# Mutating a minibinder against a DinB-like protein

## The target and its site

The target was a DinB-like domain-containing protein from Actinomarinicola tropica, and the sequence used may represent one domain of it.

Target sequence: MPEIDLSSMQPGDAAAALRSFPRRYRDAARTAATDLDGEPDEAALEEMARRPGPDGWSATDVVTAAADRLADAHDVLTRALVTDTAVPSHLTATPSQVPSGGSGTMEDALGRLDASSTRLAEVVDDADPERWTATLPVDDGGTTTPLQLLQTSVAPVVVWIREVDKVLRAVRGRPRS

The starting design was a minibinder of 63 residues: VSLGEALDEVLRRYDASPDKNAAGLEAVATDVARERAPELSDEQKDILIAYLVVFASPRLERR

This is the structural model for those sequences.
């Protein structure tokens, strides 16, 4: 089964993408709202953002998952770029599901995403270039490199920008009751 | 499909394109995904387009 090969993503590509996520995620969230008549208020945006879409997760769930993934990746890569550390296996694969049922707000999720994506971009920019190819153990018994970890950590978050838009478009226009 | 090869083609076509904006970039990325990766499902093509749009922008700005 053909897949999209990420091996050409360089650390600089990832850092630039990470720095674009606050804008891209806010734009995705607010673009769906601006398709409505008039200026949307914050409460209406939050209500729409917590409605589950066709796959069972809300737009807030998507942004929360992105923020959490990048926070996890930041914590692991901070260590992995200076020493050999075990890598959690959930960061080495592309997730097929978004965790749902959280109680946070979209605004809080966007803030956490901004923080985690910015902090990870700083770790990437500060890294010793020679560390990107070091061999690291994965907690499932395999191996990876910091570069592969960066690639698989960031790639789903790129895709999830479109998932935010997809969910918001699917729930837009539903009765609020 | 190689992200790097598809991205190079997006950059090349965008440079030749009259529409130097976000919509123009997405249109080029869509065309490249359809032409270079016809074997991908519609969902996988959407994923590739997302990668192409996000990773092309900073490379264009650095030039």
């Amino acid at each position: 089964m053909p897949e999209i090969d990420l091996s050409s993503m360089q650390p600089g590509d990832a850092a630039a993408a990470l720095r674009s996520f606050p804008r891209r995620y806010r734009d995705a969230a607010r673009t769906a709202a601006t398709d409505l008549d008039g200026e949307p208020d914050e409460a209406a945006l939050e209500e729409m953002a917590r409605r589950p879409g066709p796959d069972g997760w809300s737009a807030t769930d998507v942004v929360t998952a992105a923020a959490d993934r990048l926070a996890d990746a930041h914590d692991v890569l901070t260590r992995a770029l200076v020493t050999d550390t075990a890598v959690p296996s959930h960061l080495t694969a592309t997730p097929s599901q978004v965790p749902s049922g959280g109680s946070g707000t979209m605004e809080d999720a966007l803030g956490r995403l901004d923080a985690s994506s910015t902090r990870l971009a700083e770790v990437v920019d500060d890294a010793d270039p020679e560390r990107w190819t070091a061999t690291l153990p994965v907690d499932d018994g395999g191996t990876t490199t910091p570069l592969q970890l960066l690639q698989t950590s960031v790639a789903p978050v790129v895709v999830w920008i479109r998932e935010v838009d997809k969910v918001l478009r699917a729930v837009r226009g539903r009765p609020r009751s | 499909v190689s992200l790097g090869e598809a991205l190079d083609e997006v950059l090349r076509r965008y440079d030749a394109s009259p529409d130097k904006n976000a919509a123009g970039l997405e249109a080029v990325a869509t065309d490249v995904a359809r032409e270079r990766a016809p074997e991908l499902s519609d969902e996988q093509k959407d994923i590739l387009i997302a990668y192409l749009v996000v990773f092309a922008s900073p490379r264009l700005e650095r030039r």

The site on the target comprised an N-terminal loop (P2 to M9), a helical stretch from G12 to R24, and another from A155 to R162. It offered both nonpolar side chains, such as I4, M9, V158 and V159, and charged ones, such as D13, R23, R24 and R162.

All structures and binding outcomes here were predicted by a computer model, and none was measured. In each round a script made one mutation in the baseline, meaning the best design up to that point.

## Round 1: D46S

D46S, in helix 3 of the binder, was predicted to be neutral. The aspartate had only grazed target R162, and the serine did the same, so the lost negative charge had probably contributed little. The starting design remained the baseline.

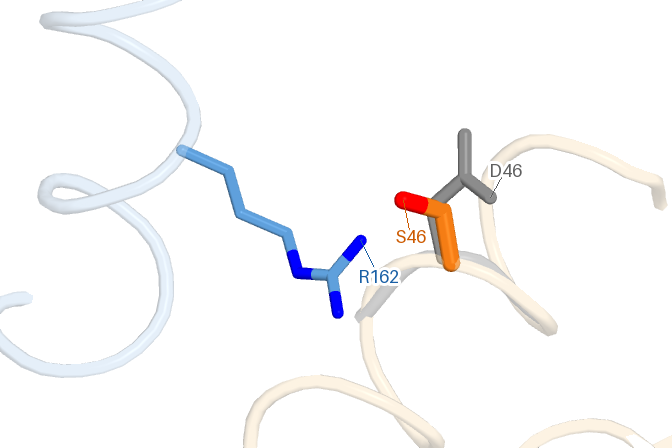
D46S beside target R162, with the old side chain in gray, the new one in orange and the target residue in blue. The close-ups each come from a single predicted structure, whose polar contacts are dashed; the text goes by what most predictions agree on, which may be fewer bonds.

## Round 2: E26H

Computed binding held level with E26H, in binder helix 2. The glutamate had formed a salt bridge with target R162, whereas histidine found no lasting partner. Binder D46 took up a salt bridge with that arginine, which may have offset the loss. The mutation was not kept.

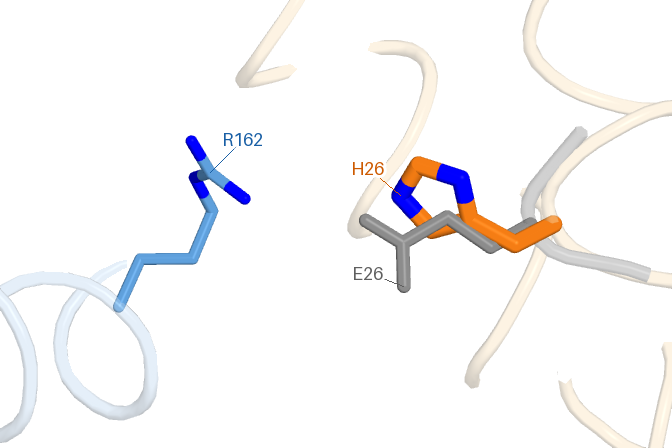
E26H shown with target R162.

## Round 3: F55M

F55M, in helix 3, was predicted to be strongly deleterious. The phenylalanine had rested against target M9, D13, A17 and V158, touching all three parts of the site, while methionine reached only M9 and D13. Binder V1 and L3 also lost their backbone hydrogen bonds to the target loop, although binder D46 and Y51 gained contacts. A broad, rigid ring probably filled this junction better than a flexible chain could, and F55 stayed.

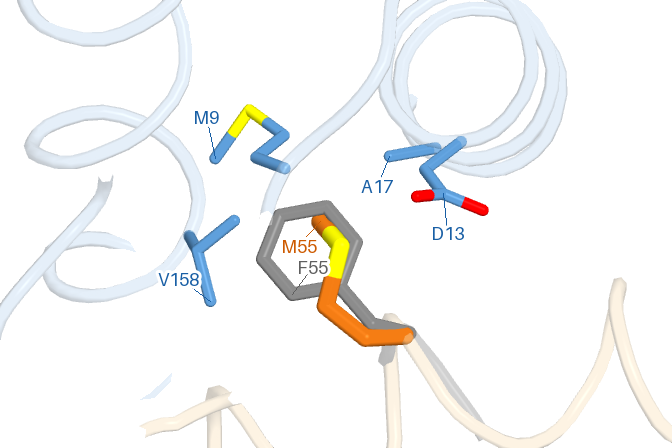
F55M among target M9, D13, A17 and V158.

## Round 4: L40V

With L40V, in the binder loop before helix 3, computed binding went down sharply. Leucine had lain against target I4. Valine met target M1 and P2 instead, and binder Q44 also picked up M1. Shorter and branched nearer the backbone, valine may have been unable to hold the target loop in the same position. The baseline kept its leucine.

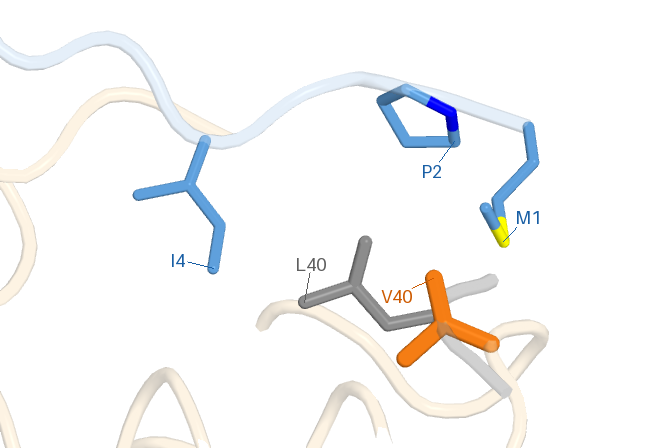
L40V with target M1, P2 and I4.

## Round 5: I47L

I47L, in helix 3, made the design less likely to bind, by the model, and was discarded. Isoleucine had touched target I4 and V159, but leucine retained only V159, and binder L40 lost its own contact with I4. The two side chains are isomers, so the cost seemed to come from shape, perhaps through disturbed packing at L40.

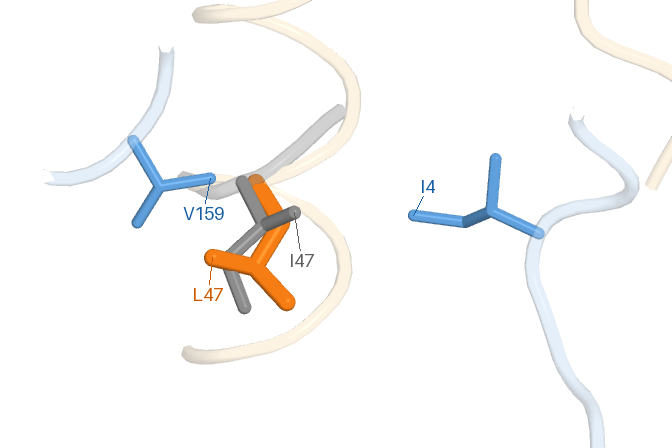
I47L alongside target I4 and V159.

## Round 6: I47D

I47D, at the same helix 3 position, was predicted to be beneficial and entered the baseline. Aspartate kept the contact with target V159 and gave up the one with I4, just as leucine had, but this time binder L40 stayed against I4. That difference might explain why aspartate avoided a penalty. The contacts did not explain the gain, since no new salt bridge or hydrogen bond appeared.

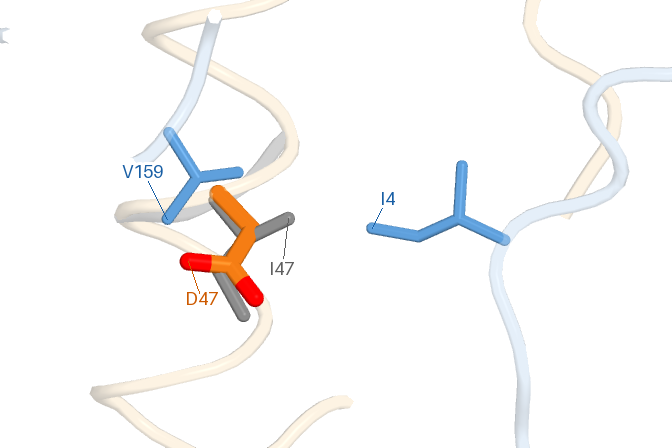
I47D alongside target I4 and V159.

## Round 7: L3M

On the baseline now carrying D47, L3M in helix 1 left computed binding about the same. Like leucine, methionine formed a backbone hydrogen bond with target D5 and leaned on L6, and it also reached target M9. One nonpolar side chain apparently stood in for the other, with no evident benefit from the added contact. L3 was retained.

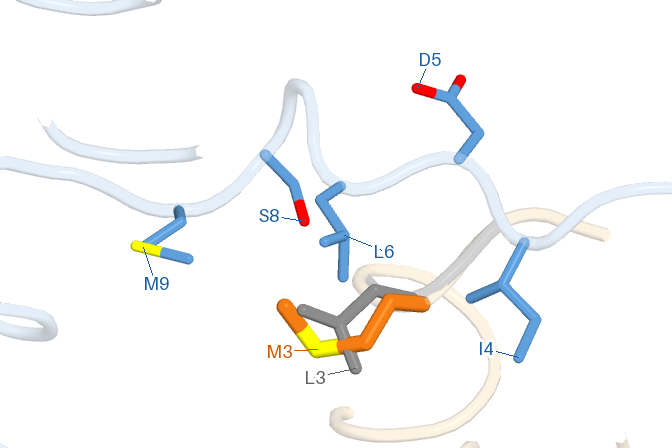
L3M near target I4, D5, L6, S8 and M9.

## Round 8: E39A

E39A, in the loop before helix 3, was predicted to be harmless. Alanine sat against target P2 as glutamate had, suggesting that this contact needed neither a long side chain nor a charge. The baseline did not change.

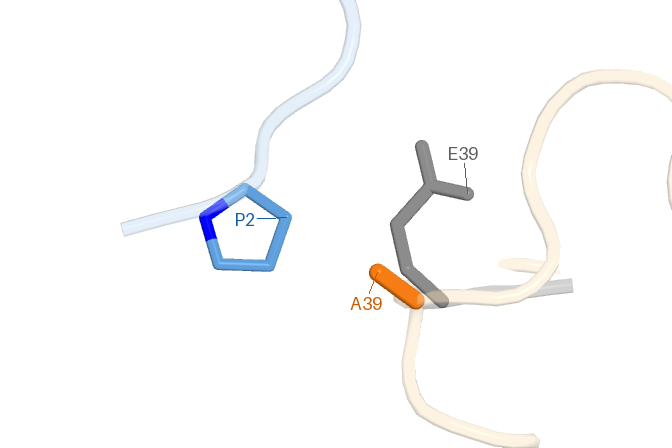
E39A next to target P2.

## Round 9: Y51F

Computed binding went down with Y51F, in helix 3, so the tyrosine stayed. Phenylalanine, which lacks only the hydroxyl group, preserved the contacts with target I4, L6, A155, V158 and V159 and added M1. Elsewhere, binder E39 parted from target P2 and binder L40 from target I4. The penalty may therefore have come from a shift at the target's N-terminus.

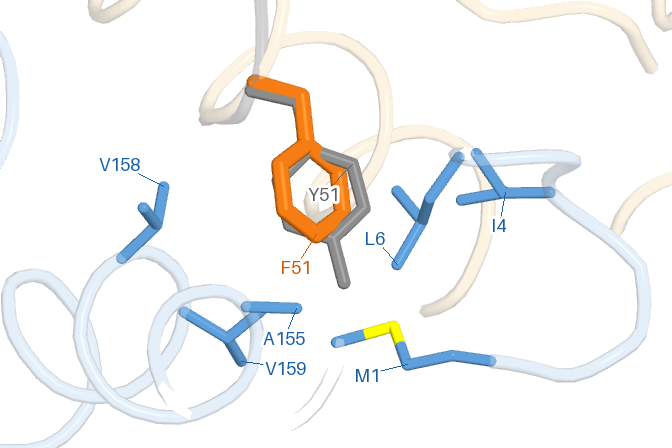
Y51F amid target M1, I4, L6, A155, V158 and V159.

## Round 10: L40W

The loop mutation L40W made the design far less likely to bind, by the model, and was dropped. In this baseline leucine touched target P2, E3 and I4, and tryptophan did too. However, binder E39 lost contact with target P2, and binder Q44 lost its hydrogen bond to that residue's backbone. The bulky indole probably displaced its neighbours, and a new hydrogen bond from binder Y51 to the backbone of target A155 did not compensate.

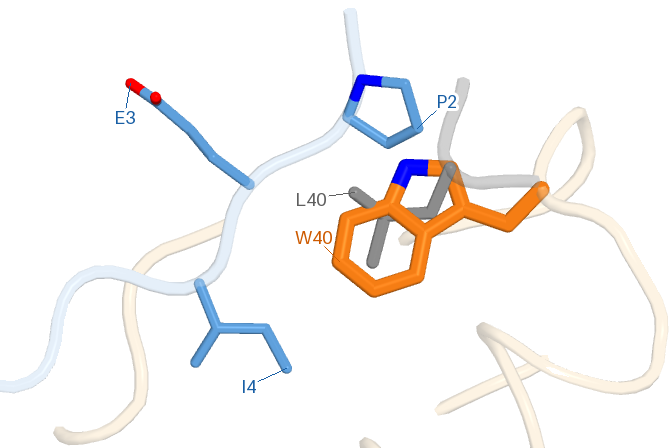
L40W with target P2, E3 and I4.

## Round 11: L40Q

L40Q, at the same loop position, was predicted to be very harmful. Where leucine had nestled against target P2, E3 and I4, the polar glutamine merely brushed P2, and binder E39 lost that proline. Taken with valine and tryptophan, this suggested that the position needed both the nonpolar character and the dimensions of leucine, which remained in the baseline.

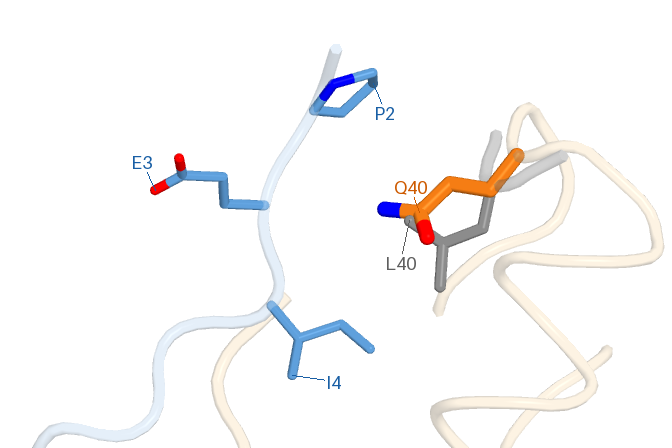
L40Q with target P2, E3 and I4.

## Round 12: P58V

Computed binding went up with P58V, near the end of helix 3. Both proline and valine touched target A16, but binder E61 gained a salt bridge with target R23, while binder V54 lost contact with target A17. Proline cannot donate a backbone hydrogen bond and tends to distort helices, so replacing it may have let E61 settle within reach of the arginine. V58 joined D47 in the baseline.

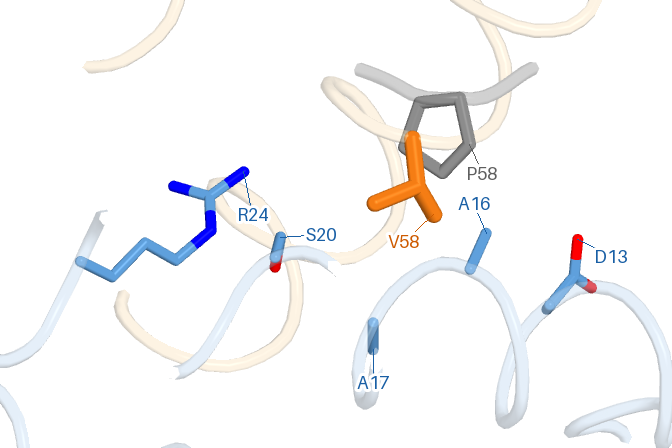
P58V near target D13, A16, A17, S20 and R24.

## Round 13: Y51I

Y51I, in helix 3, was predicted to be neutral and was not carried forward. Of the tyrosine's contacts with target I4, L6, A155, V158 and V159, isoleucine kept only the last. Binder V1 also lost its contact with target I4, and binder E39 and L40 lost theirs with target P2.

The contacts did not readily explain why so much could be lost without cost. The result did argue against an essential hydroxyl group, and one possible distinction from Y51F was that binder L40 still touched target I4. The two mutations were also made on different baselines.

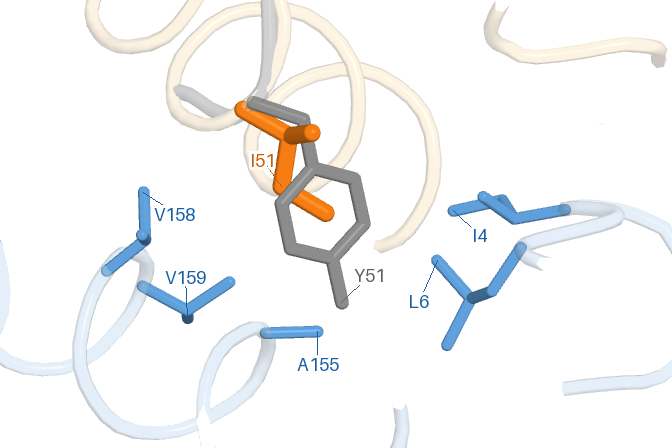
Y51I amid target I4, L6, A155, V158 and V159.

## Round 14: L3Q

L3Q, in helix 1, was predicted to be deleterious, and the baseline stood. Glutamine lay against target I4 and D5 but lacked leucine's backbone hydrogen bond to D5. Binder V1 lost its backbone hydrogen bonds to target E3 and D5 along with its contact with I4, while binder Y51 and V58 gained contacts elsewhere. Since methionine had been tolerated, a nonpolar side chain here probably helped keep the two backbones aligned.

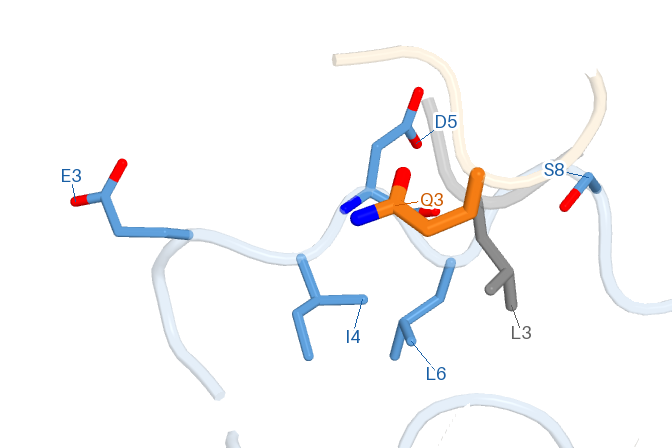
L3Q near target E3, I4, D5, L6 and S8.

## Round 15: A50I

With A50I, in helix 3, the design was about as likely to bind as before, by the model. Alanine had touched target R162, whereas the larger isoleucine met target V158, V159 and I161. R162 lost its salt bridge with binder E26 but gained one with binder D47, plus a hydrogen bond to the backbone of binder D46. These exchanges may have cancelled out, and A50 was kept.

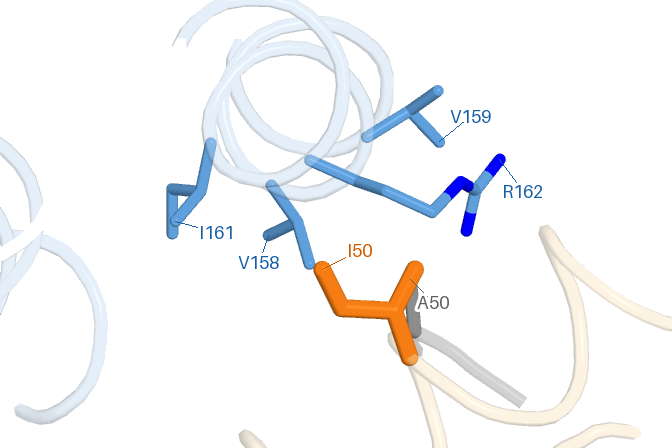
A50I beside target V158, V159, I161 and R162.

## Round 16: S57G

S57G, in helix 3, was predicted to be harmless. Serine had formed a hydrogen bond with target R24, while glycine, having no side chain, made only glancing contact. That bond may have been worth little because water competes for such polar groups. The baseline stayed as it was.

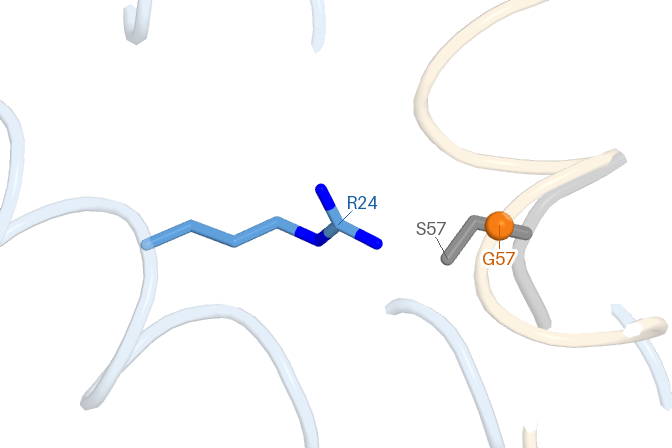
S57G shown with target R24.

## The final design

The best design carried I47D+P58V and was far more likely to bind than the starting design, by the model. Its interface was predicted with confidence.

Final sequence: VSLGEALDEVLRRYDASPDKNAAGLEAVATDVARERAPELSDEQKDDLIAYLVVFASVRLERR

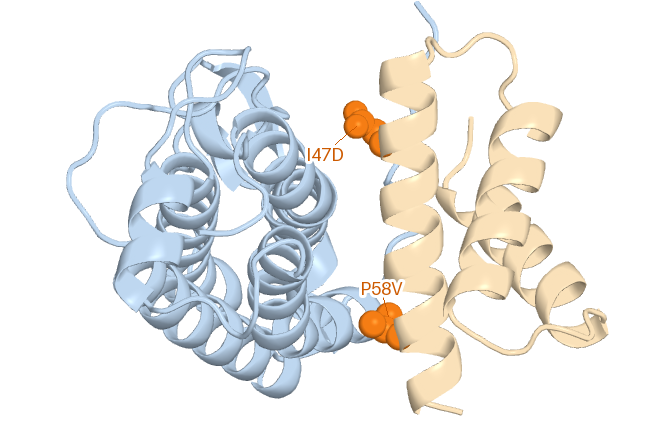
The whole final complex, with the target in pale blue, the binder in pale orange and the side chains changed by I47D+P58V as orange spheres.

## What this target wants from a binder

The predictions favored well-fitted nonpolar side chains at two binder positions above all: leucine at 40, against target P2, E3 and I4, and phenylalanine at 55, spanning target M9, D13, A17 and V158. They also favored leucine or methionine at binder position 3, with the binder's N-terminal backbone paired to target E3 and D5.

Along binder helix 3, the model preferred aspartate at 47, for reasons the contacts left unclear, and valine over proline at 58. Tyrosine or isoleucine served at 51. Salt bridges in the final model linked binder R59 and R62 to target D13 and binder E61 to target R23, though those binder positions were never mutated. Binder positions 26, 39, 46, 50 and 57 each tolerated the one substitution tried.

The predictions argued against a smaller, bulkier or polar residue at binder position 40, methionine at 55, glutamine at 3, leucine at 47 and phenylalanine at 51. Each of these disturbed contacts with the target's N-terminal loop, often at other binder positions, so even a conservative mutation was best judged together with its effects on the rest of the interface.